# Editing a minibinder against Cas2

The surface covered by this binder consisted of β-strands and neighbouring loops on the CRISPR-associated endoribonuclease Cas2 from Endozoicomonadaceae. It presented aliphatic and aromatic side chains, charged groups and exposed backbone to a helical minibinder of 69 residues.

Target sequence: MGTRDEMLAAYDVTNNKNRNKLVDQLKDLGLVPIQKSVMWGYLSKAEQSAVMRIYEELLEKTDRAFLIRANLTKQLNKFAGTVPTDIKEPQAYDIL

Starting binder sequence: SEEEEIFYQNVAAFFFLLMREAGVDTSVAFDVAGLLAAGKLREAKEKYGSKLPPEILKALEEAIAEAES

Co-folded model of the target and the binder:
């Protein structure tokens, strides 16, 4: 299996129809919602490119979005003593 | 380096989640996350520190100290 990277996708899309399409297409790639307007999962390089094209198609001038690498377990370990820990890392079993 | 880029993207992801849970203004949260992903931690504090909840500002200050130690 090709390499998949742990990714965080976040968006601020005003138009409801465009936002619903965005969410549906990101779910089709295997991303799952973890917060309002935030999705997470494992994406191949091709799937990461597909997310960027979805953003280009659906975002309007005032909208914002990003797709970045996110190893939440390592992040939490490095910052556990310095930040609130009430944000739960998504569980792989919860995605299914 | 790629490892450094991945590290700062992870920092940005972590802080973005904290800011959104705390109700930080969306525009601020996106701006801060962008600066953090680029490794510009001090710039994020200088430009947006007054708009961050105290616990998040404290965590940012600790991240800056760690990065510079």
């Amino acid at each position: 299996m090709g390499t998949r990277d742990e990714m965080l996708a976040a968006y601020d899309v005003t138009n409801n129809k465009n936002r619903n399409k965005l969410v549906d297409q990101l779910k089709d790639l295997g991303l799952v919602p973890i917060q309002k307007s935030v999705m997470w999962g494992y994406l191949s390089k091709a799937e990461q490119s597909a997310v960027m094209r979805i953003y280009e198609e659906l975002l309007e001038k005032t909208d914002r979005a990003f797709l970045i690498r996110a190893n939440l377990t390592k992040q939490l370990n490095k910052f556990a003593g310095t930040v609130p820990t009430d944000i739960k890392e998504p569980q792989a079993y919860d995605i299914l | 380096s790629e490892e450094e880029e991945i590290f700062y993207q992870n920092v940005a992801a972590f802080f973005f989640l904290l800011m959104r849970e705390a109700g930080v203004d969306t525009s601020v949260a996106f701006d801060v996350a962008g600066l953090l992903a680029a490794g510009k931690l001090r710039e994020a504090k200088e430009k947006y520190g007054s708009k961050l909840p105290p616990e998040i500002l404290k965590a940012l200050e600790e991240a800056i100290a760690e990065a510079e130690s």

All structures and effects on binding described here were computational predictions, and none was measured.

In the starting design, the binder's first helix lay across the strands near target Leu8 and Ile68 and reached the loop carrying Leu76 and Phe79. Its second helix sat by target Asp12, Arg64 and Phe66. Each new design was made from the best one so far, called the parent, and compared with it.

## Design 1: F14L/F30V

The paired edits F14L/F30V were predicted to impair binding severely. In the parent, binder Phe14 on helix 1 lay against target Gln75, Leu76, Phe79 and Val83, while Phe30 on helix 2 covered the target's strands from Ala10 to Asp12 and from Arg64 to Phe66. With both rings replaced by smaller aliphatic groups, the binder could not be placed reliably. Lost packing was a likely cause, although this design could not divide the blame between the edits.

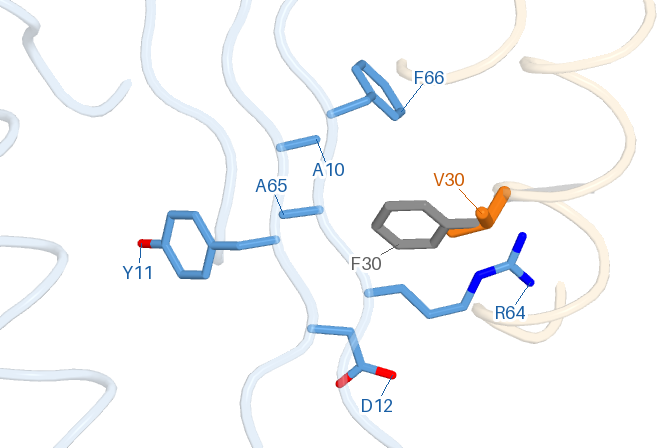
F30V overlaid on the parent's pose, with the old side chain gray, the new one orange and target residues, including Tyr11 and Phe66, blue. Only one of the repeated predictions is pictured each time, with dashes for its possible hydrogen bonds; the description keeps to bonds found in a majority of the models.

## Design 2: L17V

The L17V design was expected to be a weaker binder. Leu17 on helix 1 had reached target Leu8, Ile34, Gln35, Leu72 and Ile87. Valine kept the backbone hydrogen bond to Gln35 but packed only against Leu8 and Leu72. Its shorter reach probably cost more than was recovered elsewhere, where binder Glu21 gained a hydrogen bond to target Gln35 and binder Ala33 met target Phe66.

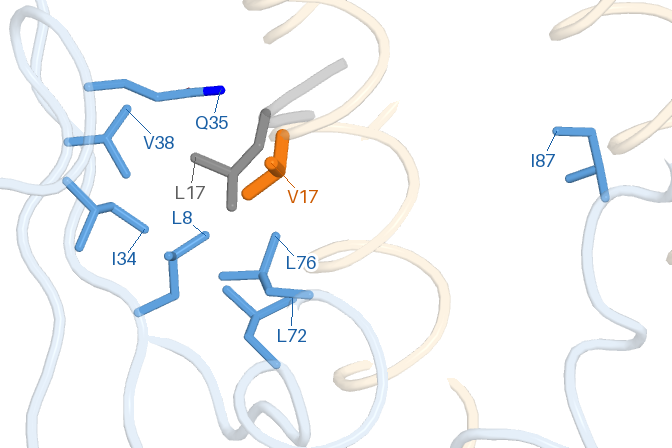
L17V among target Leu8, Ile34, Gln35, Leu72 and Ile87.

## Design 3: T26K

T26K was predicted to be tolerated, with no clear gain, and was not kept. Thr26 on helix 2 rested against target Asp12, and lysine preserved that contact while adding a salt bridge. An extra charge pair can bring little when it must pay for shedding water and ordering a flexible side chain, which may have happened here.

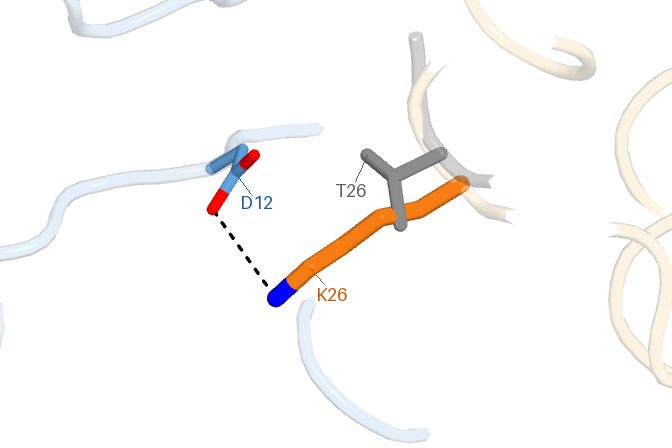
T26K beside target Asp12.

## Design 4: D31A

D31A was predicted to diminish binding sharply. Asp31 on helix 2 had formed a salt bridge with target Arg64, whereas alanine made no lasting contact with the target. Unlike the charge pair added at position 26, this one appeared to matter a great deal.

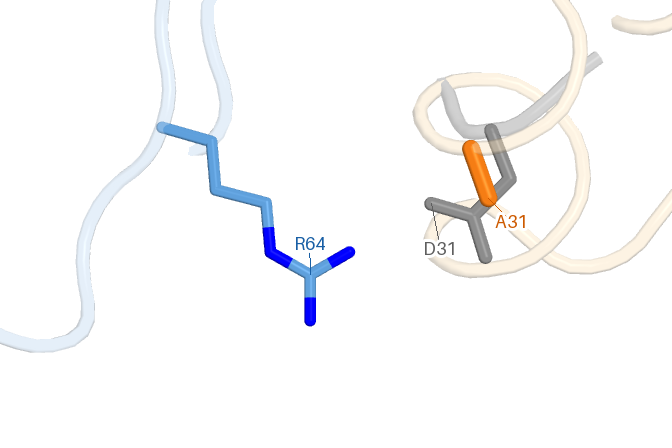
D31A beside target Arg64.

## Design 5: R20V

With R20V, predicted binding was essentially unchanged, and the parent was retained. Arg20 on helix 1 had donated a hydrogen bond to the backbone of target Lys36. Valine instead leaned on target Gln35, and the binder shifted position. The new packing may have offset the lost bond, though the shift complicated that reading.

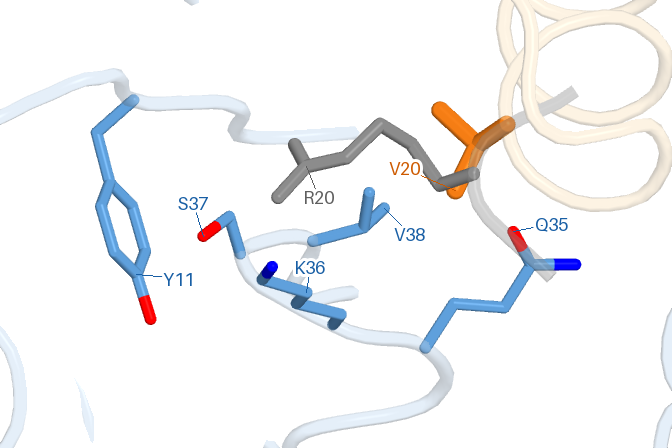
R20V near target Gln35, Lys36 and Ser37.

## Design 6: F30E

F30E was predicted to be highly damaging. The binder's phenylalanine had spread over a patch that included target Ala10, Tyr11, Ala65 and Phe66, and with glutamate no dependable bound arrangement emerged. A carboxylate was probably a poor substitute because it offered little nonpolar surface and brought negative charge close to target Asp12.

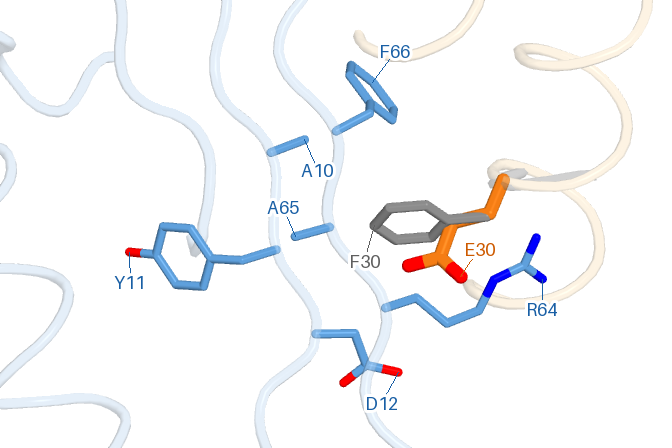
F30E overlaid on the parent's pose, with target Ala10, Tyr11, Asp12 and Phe66.

## Design 7: L18R/S27N

Together, L18R/S27N were predicted to improve binding, and this design became the parent. Leu18 on helix 1 had only grazed target Pro84, and arginine found no consistent partner. On helix 2, Ser27 had made marginal contact with target Arg64, whereas Asn27 hydrogen-bonded to it through both backbone and side chain. Those bonds offered a plausible explanation, but neither edit was tried alone, so the credit belonged to the pair.

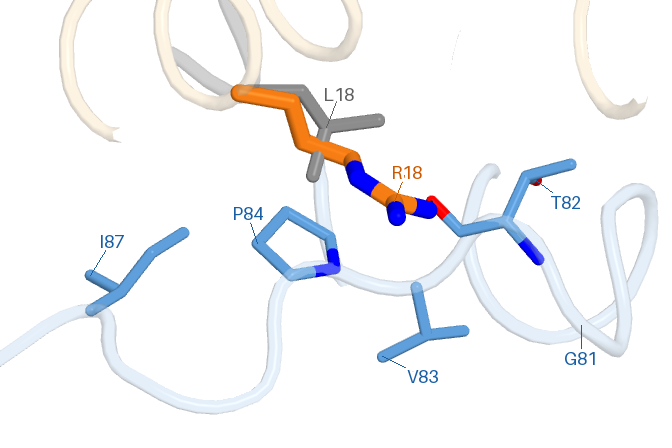
L18R near target Val83, Pro84 and Ile87.

## Design 8: Q9W

The Q9W design was expected to be a much weaker binder. Gln9 on helix 1 had lain along target Ile68 and Arg69 and hydrogen-bonded to the Arg69 backbone. Tryptophan left the binder's placement uncertain. The bulky, rigid indole presumably could not reproduce the fit of a slender amide against the target's main chain.

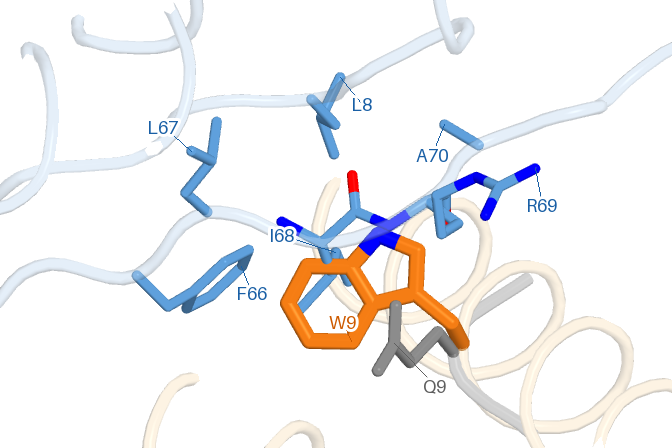
Q9W overlaid on the parent's pose, with target Ile68, Arg69 and Ala70.

## Design 9: I6Q

I6Q was predicted to impair binding. Ile6 on helix 1 had packed against target Arg69, and glutamine kept that contact while adding a hydrogen bond to its backbone. However, binder Gln9 lost its packing against Arg69, and binder Ala13 lost contact with target Ala70. The new bond seemed to come at the expense of a close fit further along the helix.

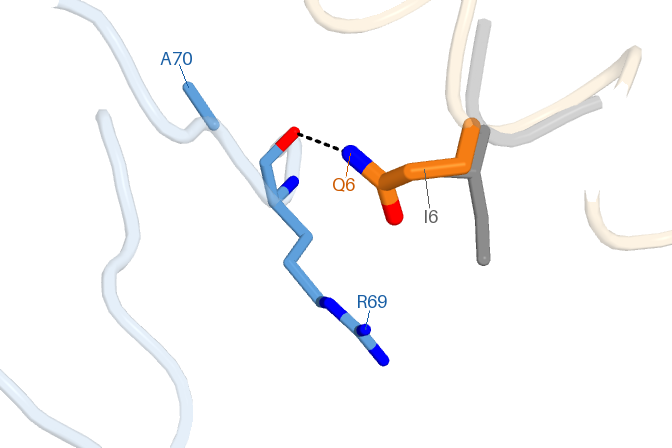
I6Q beside target Arg69 and Ala70.

## Design 10: E21N

E21N was predicted to be neutral and was not carried forward. Glu21 on helix 1 merely brushed target Gln35, and asparagine made similarly faint contact with Gln35 and Ile87. Neither side chain appeared to contribute much at this edge of the interface.

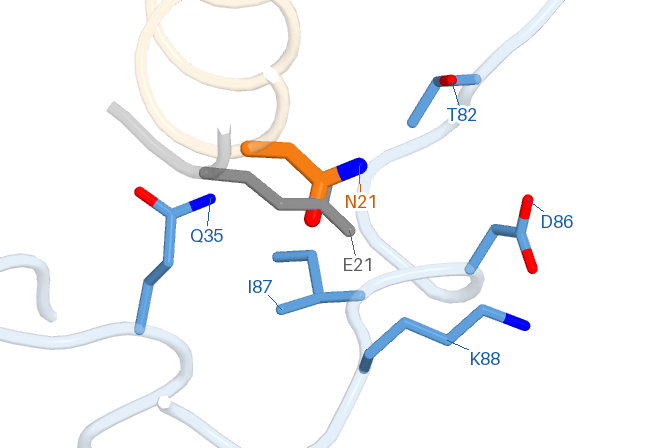
E21N near target Gln35 and Ile87.

## Design 11: F16Y

F16Y was predicted to boost binding and joined L18R/S27N in the new parent. In the previous parent, Phe16 on helix 1 had contacted target Ala10 and Phe66. Tyrosine held both and also reached Val38, restoring a contact seen in the starting design. No hydrogen bond to the target was evident for its hydroxyl, so the benefit may have come from filling the space over the strands a little better.

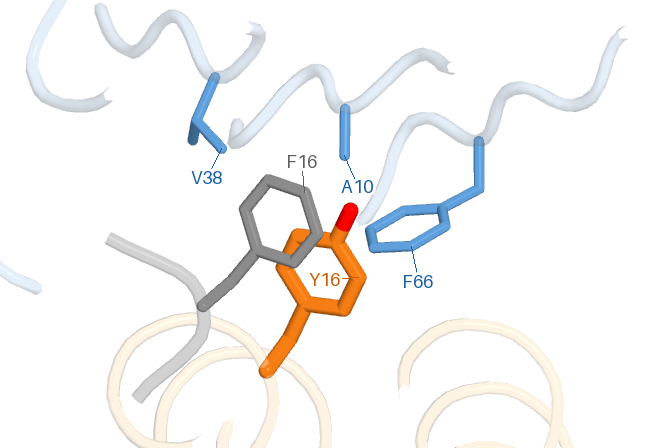
F16Y against target Ala10, Val38 and Phe66.

## Design 12: D31E

D31E was predicted to be severely damaging. Binder Asp31 had paired with target Arg64, but with glutamate the complex could not be modelled with confidence. The charge was the same and the side chain only one methylene longer. Taken with D31A, this suggested that the site needed a carboxylate held at aspartate's particular distance from the helix.

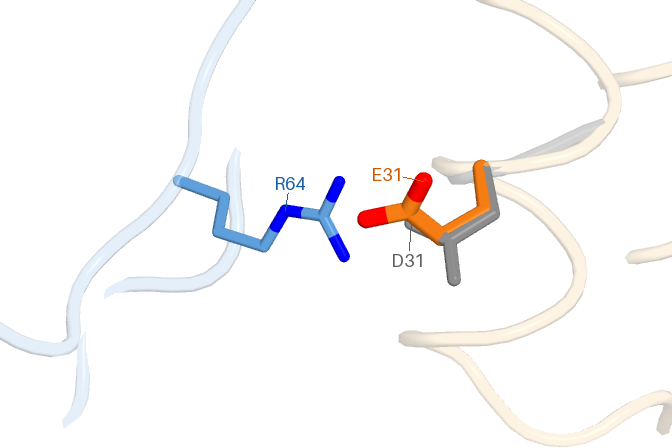
D31E overlaid on the parent's pose, with target Arg64.

## Design 13: N27Y

N27Y was predicted to diminish binding greatly. Binder residue 27 kept its backbone hydrogen bond to target Arg64, but the side-chain bond gave way to packing by the tyrosine ring. Arg64 apparently favored a compact hydrogen-bond acceptor here over a large aromatic group. This supported a role for Asn27 without settling whether binder Arg18 also helped.

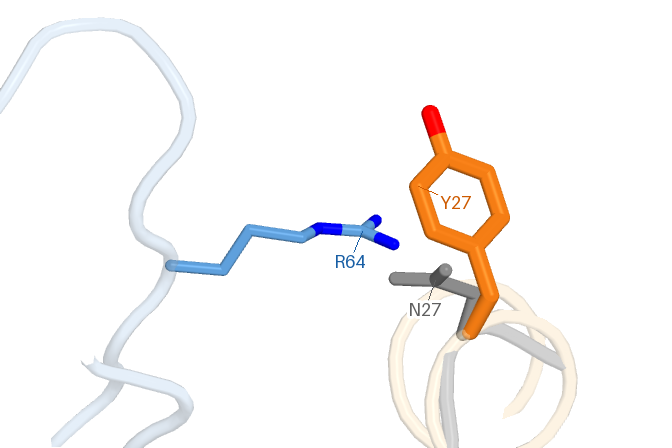
N27Y beside target Arg64, with the parent binder overlaid on the new pose.

## Design 14: A12S

The design carrying A12S was expected to be a weaker binder. Alanine and serine at this helix 1 position both just skimmed target Ile68, so the contacts did not explain the result. Serine's lower helix propensity was one possible cause.

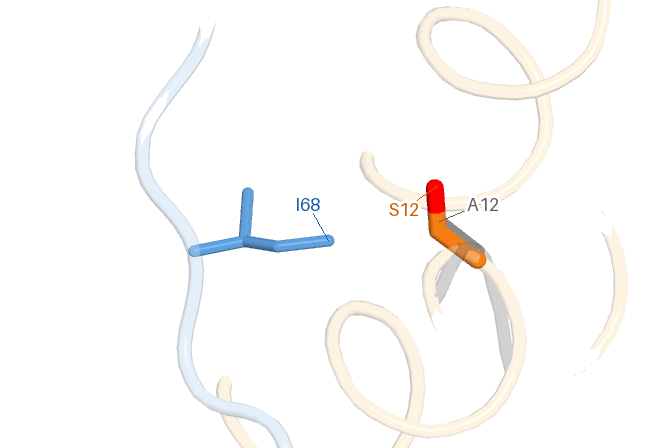
A12S near target Ile68.

## Design 15: Y16W

Y16W was predicted to impair binding substantially. Tryptophan touched target Ala10, Val38 and Phe66, as tyrosine had. The losses appeared on helix 2, where binder Phe30 parted from target Ala10 and binder Ala33 from target Phe66. The larger ring probably crowded its neighbours off the strands, making tyrosine the best fit of the three aromatics tried.

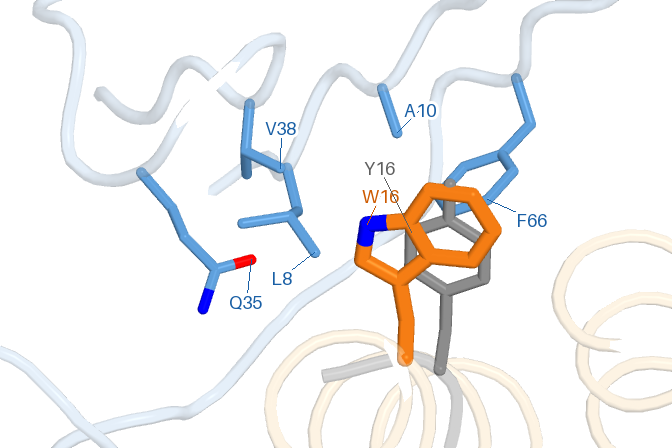
Y16W among target Leu8, Ala10, Val38 and Phe66.

## Design 16: Q9R/L17F

The combination Q9R/L17F was predicted to be very damaging. In the parent, binder Gln9 bonded to the backbone of target Arg69, and binder Leu17 nestled among target Leu8, Gln35, Val38 and Leu72. The edited binder had no convincing docked position. Arginine may have been repelled by Arg69, or phenylalanine may have overfilled the leucine's site, but the two effects could not be separated.

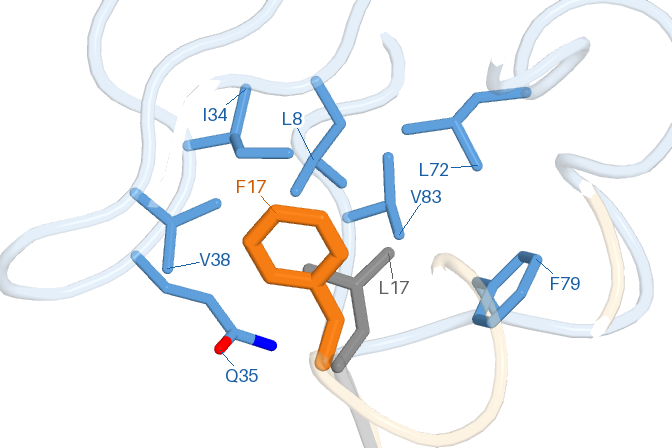
L17F overlaid on the parent's pose, with target Leu8, Gln35, Val38 and Leu72.

## Design 17: A33W

With A33W, the design was expected to be a far weaker binder. Ala33 on helix 2 had sat against target Phe66, and tryptophan extended the contact to Ile68. Meanwhile, binder Gln9 lost both its hydrogen bond and its packing with target Arg69, and binder Ala13 lost target Ala70. The added bulk seemed to wedge helix 1 away from its partners.

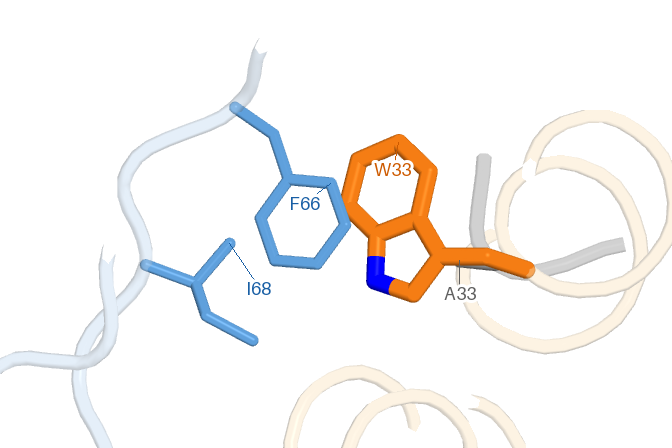
A33W against target Phe66 and Ile68.

## Design 18: F30Q

F30Q was predicted to diminish binding drastically. Replacing the binder ring that spanned the target's strands around Tyr11 and Phe66 again left no trustworthy model of the complex. Because glutamine is neutral, charge alone was unlikely to explain the earlier F30E result. Loss of the broad hydrophobic face fitted every substitution tried here.

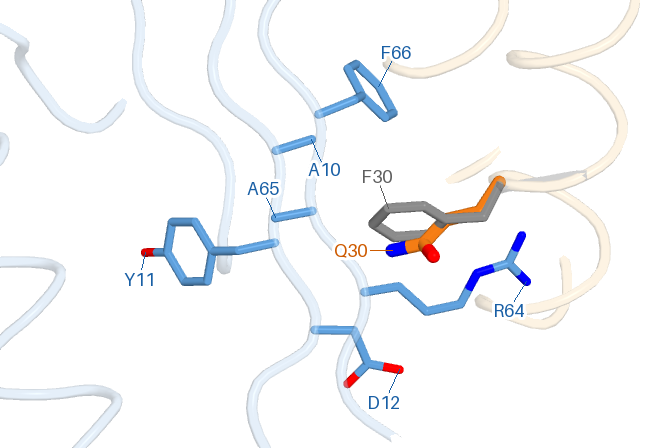
F30Q overlaid on the parent's pose, with target Ala10, Tyr11, Arg64 and Phe66.

## Design 19: R20N

R20N was predicted to be advantageous and was kept. Like arginine, binder Asn20 hydrogen-bonded to the backbone of target Lys36, and it added a bond to target Gln35. Arginine and valine had each engaged just one of these residues, so the short amide's ability to meet both was a plausible source of the gain.

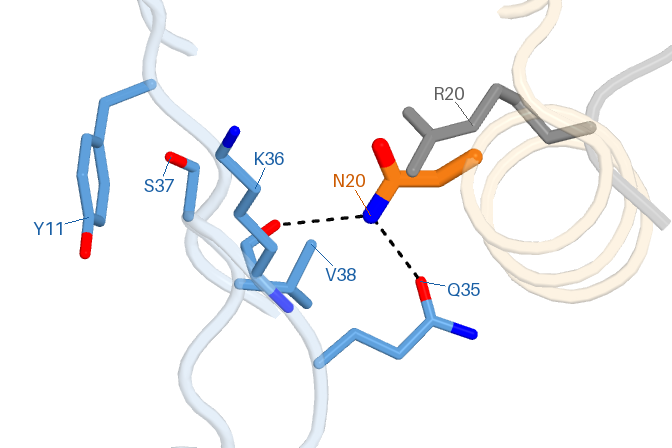
R20N near target Gln35, Lys36 and Ser37.

## The resulting binder

The best design overall carried F16Y/L18R/R20N/S27N. It was expected to be a much stronger binder than the starting design, and its interface was modelled with confidence.

Final binder sequence: SEEEEIFYQNVAAFFYLRMNEAGVDTNVAFDVAGLLAAGKLREAKEKYGSKLPPEILKALEEAIAEAES

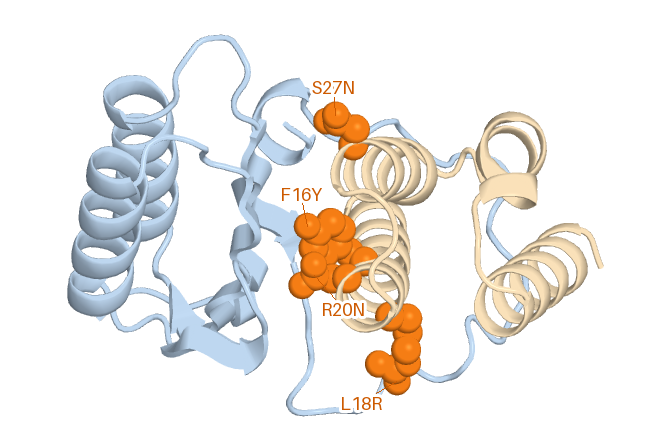
The whole complex, with the target pale blue, the binder pale orange and the F16Y/L18R/R20N/S27N side chains as orange spheres.

## What this target wants from a binder

The predictions favored closely sized, largely hydrophobic binder side chains over the target's strands: phenylalanine at 30, tyrosine at 16, leucine at 17 and a small alanine at 33. Binder Phe7, Val11, Phe14, Phe15 and Ala63 gathered around target Phe79, although none was tested by a single edit.

Around this core, the predictions favored compact polar groups. Binder Asp31 and Asn27 engaged target Arg64, Asn20 linked target Gln35 with the Lys36 backbone, and Gln9 bonded to the target's backbone at Arg69.

The binder edits to avoid, on these predictions, were tryptophan at 9, 16 or 33, tyrosine at 27, polar replacements at 6, 12 or 30, shortening Leu17, and removing or extending the carboxylate side chain at 31. New contacts brought no predicted benefit when they displaced the packing of neighbouring residues.